The target is large ribosomal subunit protein eL22 from Oligohymenophorea.

Target sequence: MSFRKKTKQVKKVNLGFKIDCSQPVEDKVILIGEFAEFLKSKIKVGGKLGNLGENITISNDDKKINVQSTIPFSKRYLKYLTKKYLKKQDLRNYLYVTSSDKNSYQLRYFNIQQDQAE

Starting nanobody, numbered sequentially along the chain: EVQLVESGGGVVQPGGSLRLSCAASGFTVSTTIMYWYRQAAGIERELIASIISSGRTTYVDSVKGRFTISRDNSENTMYLQMNSLRAEDTGLYYCAKLVLAPSDDDDGGRAEKYWGQGTLVTVSS

Modelled complex:
């Protein structure tokens, strides 16, 4: 029996987010590994960049980014960082970030009108 | 209207060099995503290199270190410098641009490639 009466539990969460980059990765517009490294370098924990420790894990498969967090981490913050990446790569004219599920985003191309004169 | 015109193909000996040009009109080369593809006889077109608007380049392993993609914004032209050419580099070389395309999907669009006519490169001894 653990006799420690003063164990104060830090609030633990189990958050998982995904960013589906299938279309732009298939088209060679985005390099999935480069995007993953950008996120690792730009996520702030305790106001500091690049200090993910064991709290936040960024991984990727072939075409998707996975973000796991044991501390509070907002879906909207992930959207902000994703848009920042698209701006850095000059891709805002091609791609936008849309919610595809409760905990998921997808990168989609803008849909154009066939009779566009604007 | 968008137009892509490749040039600079020809016959060259193994180990030689060629520089291909892709002259563009109807859009600005430096603000779009551009590609070089090649097609050997009886084979599907294969991607060999790309350059995005920010200037980031990507090469397939078979051409890394031998081919260099570049662009000249004043002439609105993309180039492919090909060095140390091999017989296996023989084929029809295309430039292409990424274009947004209409989609029946309610939640988004899609992209396609707009192709030039191609320029023939023959590497033979």
């Amino acid at each position: 029996m653990s006799f420690r009466k003063k164990t104060k539990q830090v609030k633990k969460v189990n958050l998982g987010f995904k960013i589906d980059c299938s279309q732009p990765v298939e088209d060679k517009v985005i390099l999935i590994g480069e995007f993953a490294e950008f996120l690792k370098s730009k996520i702030k924990v305790g106001g500091k960049l690049g200090n993910l420790g064991e709290n936040i894990t960024i991984s990727n498969d072939d075409k998707k980014i996975n973000v796991q967090s044991t501390i509070p981490f907002s879906k909207r913050y992930l959207k902000y960082l994703t848009k920042k990446y698209l701006k850095k790569q000059d891709l805002r004219n091609y791609l936008y970030v849309t919610s595809s599920d409760k905990n998921s985003y997808q990168l989609r191309y803008f849909n154009i009108q066939q009779d566009q004169a604007e | 209207e968008v137009q892509l015109v490749e040039s600079g193909g020809g016959v060259v000996q193994p180990g030689g060099s060629l520089r291909l040009s892709c002259a563009a009109s109807g859009f600005t080369v430096s603000t779009t995503i551009m590609y070089w593809y090649r097609q050997a006889a009886g084979i599907e077109r294969e991607l060999i290199a790309s350059i995005i608007s920010s200037g980031r380049t990507t090469y397939v392993d078979s051409v890394k270190g031998r081919f260099t993609i570049s662009r000249d914004n004043s002439e609105n032209t993309m180039y492919l410098q090909m060095n140390s050419l091999r017989a296996e580099d023989t084929g029809l070389y295309y430039c292409a641009k990424l274009v947004l395309a209409p989609s029946d999907d309610d939640d988004g669009g899609r992209a396609e490639k707009y192709w030039g006519q191609g320029t023939l490169v023959t590497v033979s001894s």

Every structure and binding outcome here comes from prediction, with nothing measured.

What happens when the nanobody's CDR3 takes L100Y and G108D together? This candidate comes out far behind the starting design in the prediction. The binder's Leu100 rests against the target's Tyr94, Tyr109 and Ile112, while its Gly108 skims the target around Tyr96 and Arg108. With both replaced, the nanobody can no longer be placed reliably. Tyrosine may be too bulky for that hydrophobic patch, or aspartate may crowd a spot that suits glycine, but the pair leaves the cause open.

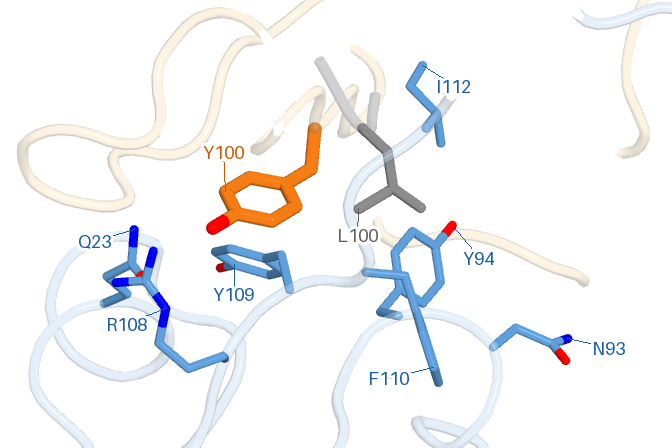
L100Y is overlaid on the earlier pose, with the old side chain gray, the new one orange and target residues, including Tyr94, Tyr109 and Ile112, blue. Dashes in these pictures mark polar contacts in a single prediction; the text counts only contacts that most of the models share.

How do D105E and G109D fare, further along the same loop? They are predicted to be very damaging. The binder's Asp105 forms a salt bridge with target Arg108, and its Gly109 shares a backbone hydrogen bond with target Tyr109. The variant has no dependable pose. Glutamate keeps the negative charge, so suspicion leans toward adding a side chain where two backbones meet, although neither change is tested alone.

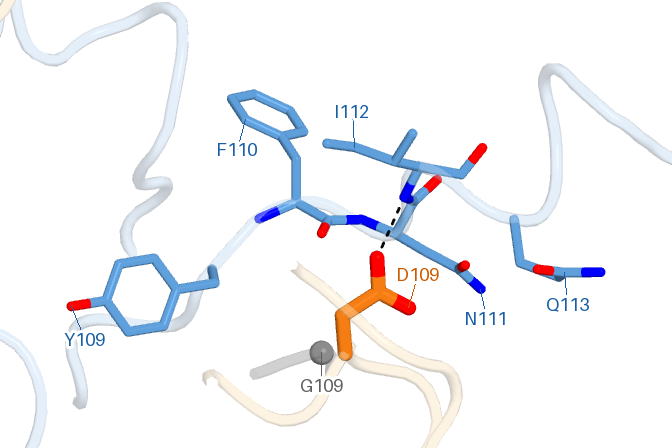
G109D is shown beside target residues Tyr109, Phe110 and Asn111.

What does L98Y, also in CDR3, do by itself? It underperforms badly in silico. The binder's Leu98 lies against target Val29 and Tyr94, and with tyrosine there, no convincing complex emerges. A branched aliphatic side chain probably fits this greasy surface in a way that a longer, rigid ring with a polar tip cannot.

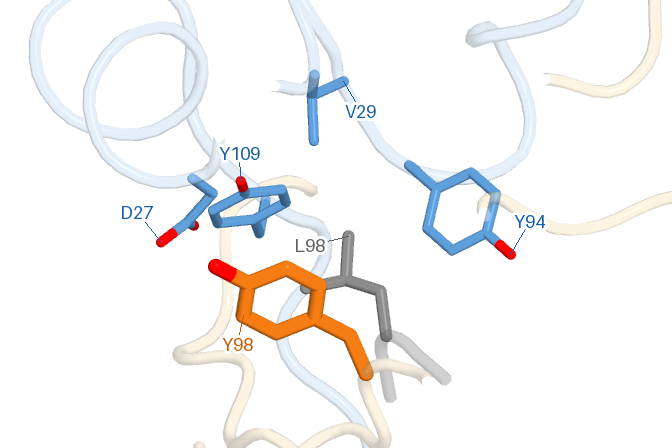
L98Y is superimposed on the earlier pose among target residues Asp27, Val29, Tyr94 and Tyr109.

And if G108D is paired with L100R? The candidate falls far behind in the prediction. Leucine's contacts with target Tyr94, Tyr109 and Ile112 give way to an arrangement too uncertain to interpret. Putting a charge against that patch could be costly, since charged groups prefer water, but the binder's new Asp108 may share the blame.

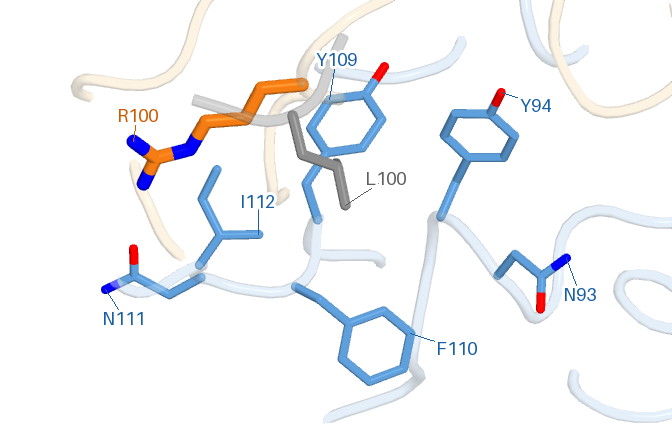
L100R is laid onto the earlier pose near target residues Tyr94, Tyr109 and Ile112.

Where does L100W alone leave the design? It is predicted to be severely harmful. Tryptophan is hydrophobic, yet in place of leucine's fit against the target's two tyrosines and Ile112, it yields no trustworthy pose. With no second change involved, this suggests that size and shape matter at binder position 100, and that greasiness alone is insufficient.

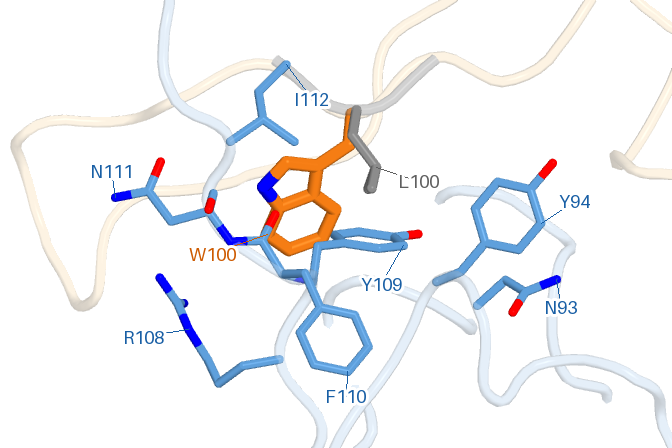
L100W appears on the earlier pose with target residues including Asn93, Tyr94, Tyr109 and Ile112.

What follows from D106G, within the run of aspartates in CDR3? It outperforms the starting design in silico and is carried forward as the running best. Neither aspartate nor glycine at this position keeps a steady contact with the target. Elsewhere, the binder's Thr31 gains a backbone hydrogen bond to target Tyr94, while its Pro102 comes off target Ile112. The local contacts do not explain the gain, though a more flexible loop with less crowded negative charge might settle more easily.

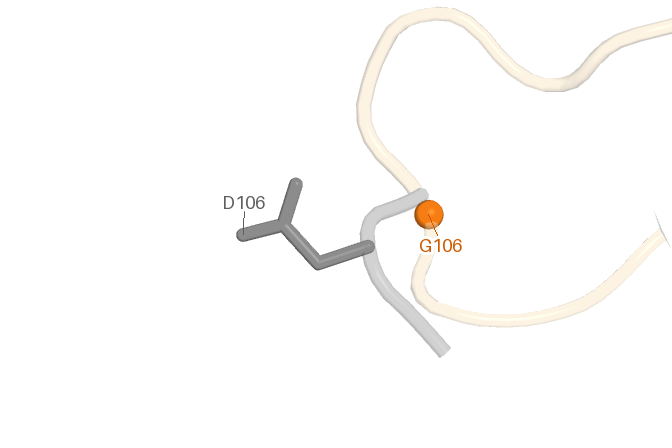
D106G is shown with the old binder laid onto the new pose and no target residue near enough to draw.

How about I33L in CDR1 with S103T in CDR3? The pair comes out behind the running best in the prediction. The binder's Ile33 nestles against target Val29, Leu91 and Tyr94 and makes a backbone hydrogen bond to that tyrosine, whereas leucine only grazes target Gln89, Asp90 and Leu91. Binder position 103 merely trades a faint touch on target Asn111 for one on Ile112.

The whole nanobody also shifts. Its Ser53 gains hydrogen bonds to target Asp90, but its Thr31 and Tyr35 lose theirs to target Tyr94 and Asp27, and its Arg56 approaches the like charge of target Lys88. Isoleucine's branching close to the backbone may help seat CDR1, though S103T cannot be excluded as a cause.

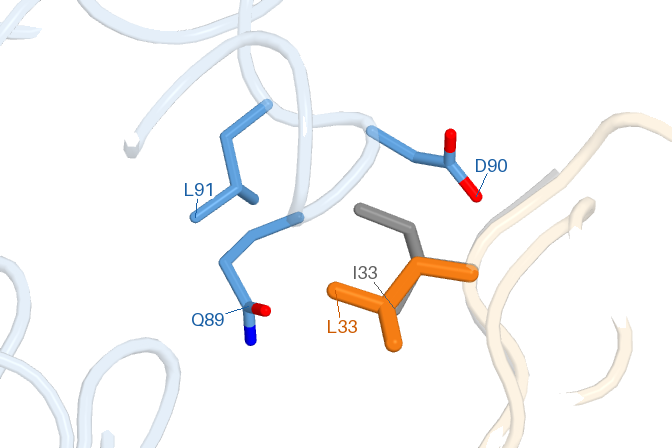
I33L is shown near target Gln89, Asp90 and Leu91, with the old binder overlaid on the new pose.

What does G109E do with no other change beside it? It is predicted to be highly damaging. Where the binder's Gly109 pairs its backbone with that of target Tyr109, glutamate leaves no credible complex at all. Glycine allows close approach and unusual backbone angles, and either property could be what this hydrogen bond needs.

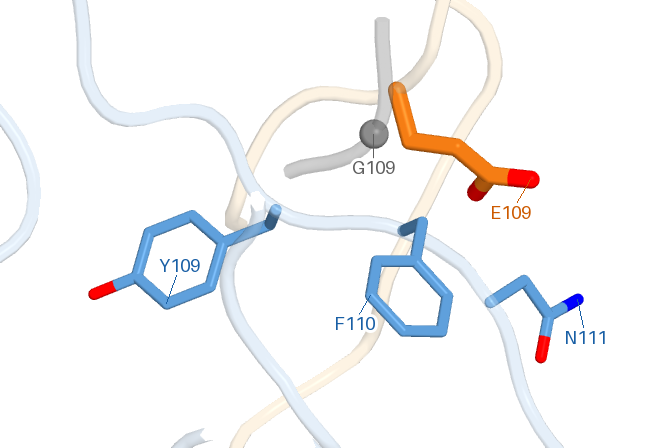
G109E is drawn with target residues Tyr109, Phe110 and Asn111.

Which way do S54N in CDR2 and A101D in CDR3 move things? Together they underperform in silico. The binder's Ser54 both hydrogen bonds to target Gln89 and sits snugly against it, while asparagine keeps only the bond. Its Ala101, which just brushes target Asn111 and Ile112, becomes an aspartate bonded to target Gln113. The binder's Leu100 and Pro102 also gain contacts, with target Gln114 and Ile112 respectively. These gains make the result hard to explain, and they show that added contacts need not mean a better design.

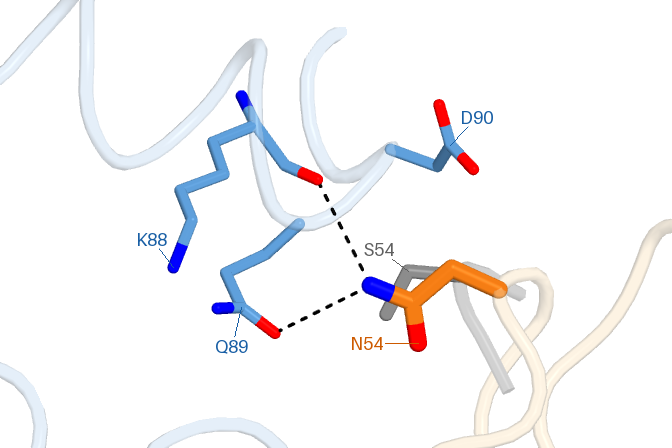
S54N is seen next to target residues Lys88, Gln89 and Asp90.

What if L100R comes with A111G, toward the end of CDR3? The prediction puts this candidate far behind. The binder's Arg100 still lies along target Tyr94 and Ile112 and adds a hydrogen bond to the backbone of target Asn93, but it gives up target Tyr109. The binder's Ala111 also leans on that tyrosine, which glycine hardly reaches. Farther away, binder Tyr35, Ser54 and Arg56 lose contacts with target Asp27, Gln89 and Leu31. A poorer fit on the hydrophobic patch is a plausible cause, with each change's share unresolved.

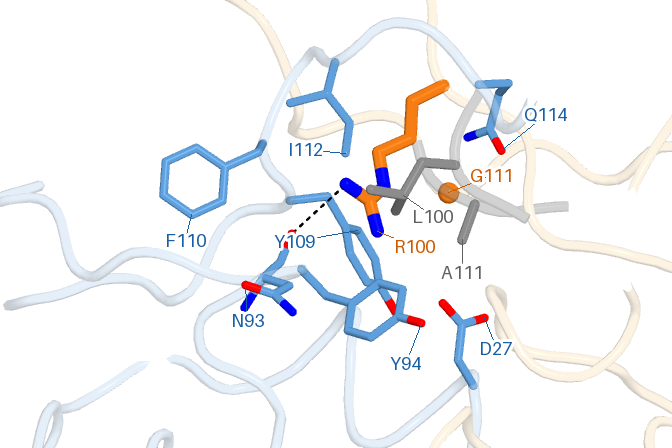
L100R and A111G are shown with target residues including Asp27, Asn93, Tyr94, Tyr109 and Ile112.

How does the design respond to L100G? The change is predicted to be harmful. Lacking a side chain, glycine abandons target Tyr94, Tyr109 and Ile112 and has only a glancing contact with Phe110. As the pose moves, binder Gly109 swaps its bond to target Tyr109 for one to Gln23, and binder Arg110 finds a salt bridge with target Glu26. These polar contacts apparently cannot make up for the missing hydrophobic anchor.

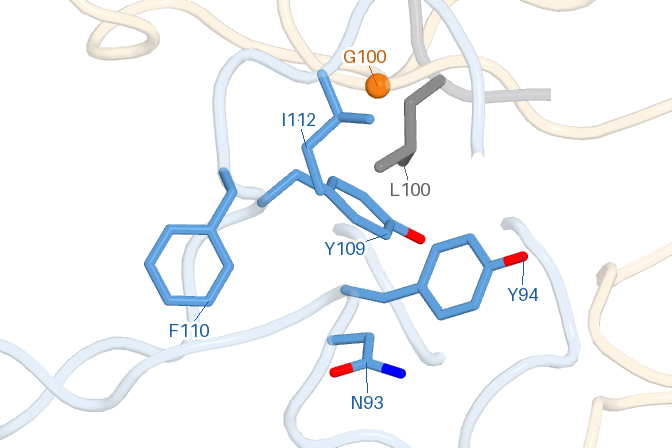
L100G is pictured among target residues Asn93, Tyr94, Tyr109, Phe110 and Ile112.

Where does a candidate with I33M and G109L land? It comes out far behind in the prediction. The binder's Ile33 holds target Val29, Leu91 and Tyr94, and its Gly109 bonds to the backbone of target Tyr109, but the variant settles into no reliable arrangement. This fits the idea that binder position 109 has no room for a side chain, although methionine may contribute too.

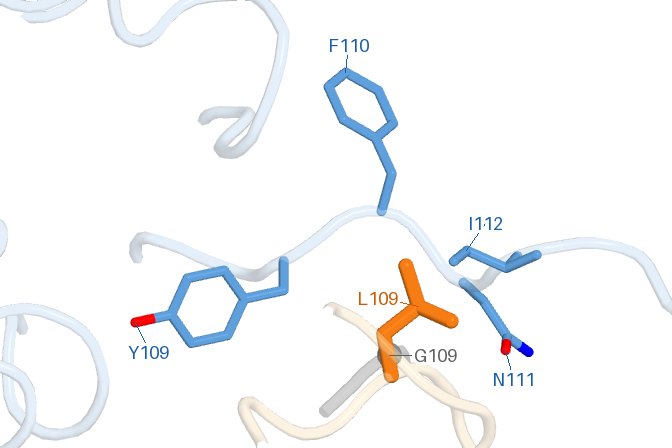
G109L is overlaid on the earlier pose beside target residues Tyr109, Phe110, Asn111 and Ile112.

What comes of S53Y in CDR2? It underperforms the running best in silico. The binder's Ser53 sits against target Asp90, and tyrosine keeps that contact while also reaching target Tyr94. Nothing in these contacts accounts for the decline, although a large ring may be awkward to accommodate in a short loop.

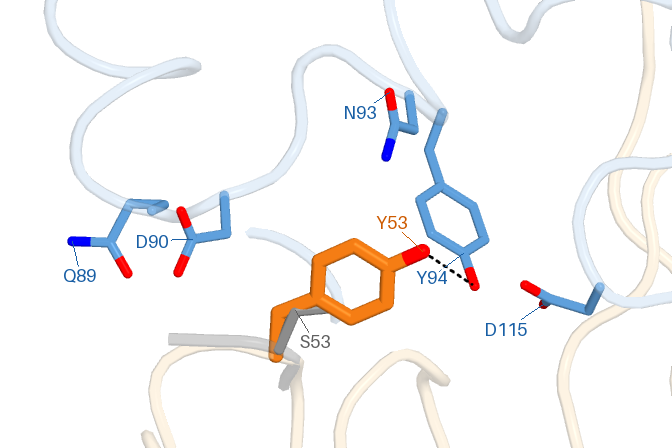
S53Y is shown with target residues including Gln89, Asp90 and Tyr94.

And if A111G is paired with T32S in CDR1? The pair is predicted to be advantageous, and both changes join D106G in the running best. Serine, like threonine, only brushes target Tyr94, and glycine gives up alanine's close contact with target Tyr109. The gains lie elsewhere: binder Ile52 meets target Val29, binder Ser53 bonds to the backbone of target Asp90, and binder Gly109 adds a bond to target Gln23. Smaller side chains may let the nanobody seat more closely, though neither change can take the credit alone. The result also makes arginine the likelier culprit when A111G accompanies L100R.

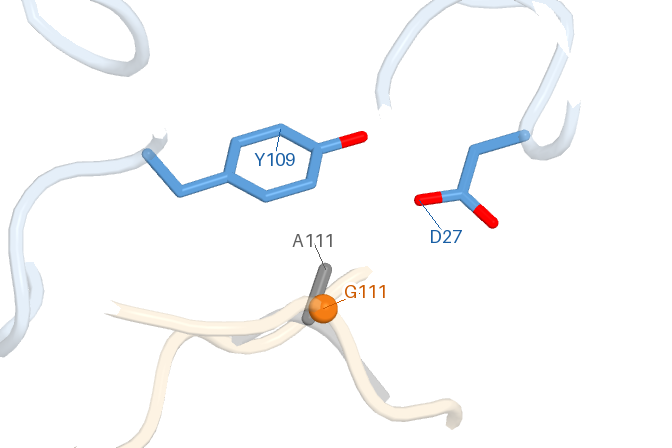
A111G is drawn next to target residues Asp27 and Tyr109.

How does L100R fare alongside P102G? This candidate underperforms heavily in silico. The binder's Leu100 now touches target Phe110 as well as Tyr94, Tyr109 and Ile112, while its Pro102 only skims target Asn111. With both replaced, the nanobody's placement becomes uncertain. Every candidate with Arg100 falls far behind, which points toward the arginine, though losing proline's stiffness may also matter.

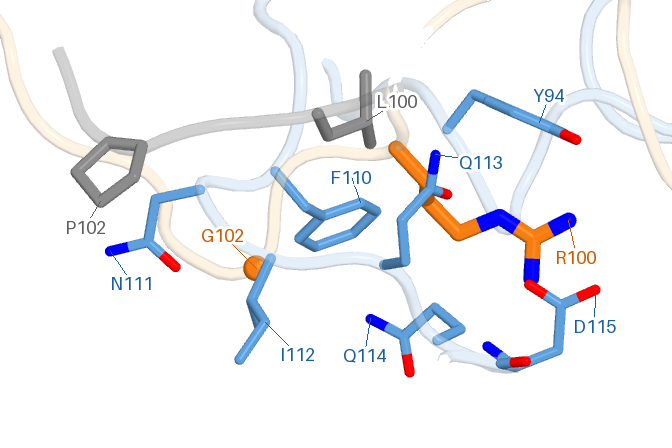
L100R and P102G are laid onto the earlier pose with target residues including Tyr94, Phe110, Asn111 and Ile112.

The best design of the series carries T32S, D106G and A111G. It comes out far ahead of the start in the prediction, with a confidently modelled interface.

Final sequence: EVQLVESGGGVVQPGGSLRLSCAASGFTVSTSIMYWYRQAAGIERELIASIISSGRTTYVDSVKGRFTISRDNSENTMYLQMNSLRAEDTGLYYCAKLVLAPSDDGDGGRGEKYWGQGTLVTVSS

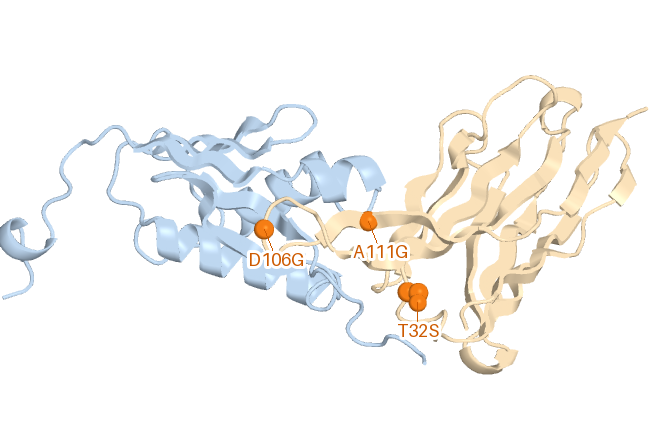
The whole final complex is shown with the target pale blue, the binder pale orange and the side chains that differ from the start as orange spheres.

So what does this target want from a binder? The predictions favor medium-sized aliphatic side chains on the hydrophobic surface formed by target Val29, Tyr94, Tyr109, Phe110 and Ile112, supplied here by binder Ile33, Leu98 and Leu100. They also favor glycine at binder position 109, whose backbone pairs with that of target Tyr109, and small serines at binder positions 53 and 54, against target Asp90 and Gln89. Around this core, the model has binder Thr31 and Tyr35 hydrogen bonding to target Tyr94 and Asp27, and binder Arg56 and Lys113 forming salt bridges with target Glu34 and Asp27, though no candidate tests these positions directly.

The predictions disfavor aromatic rings at binder positions 53, 98 and 100, arginine or glycine at 100, and every replacement tried at 109. The candidates that come out ahead leave the core intact and carry smaller residues at its margins.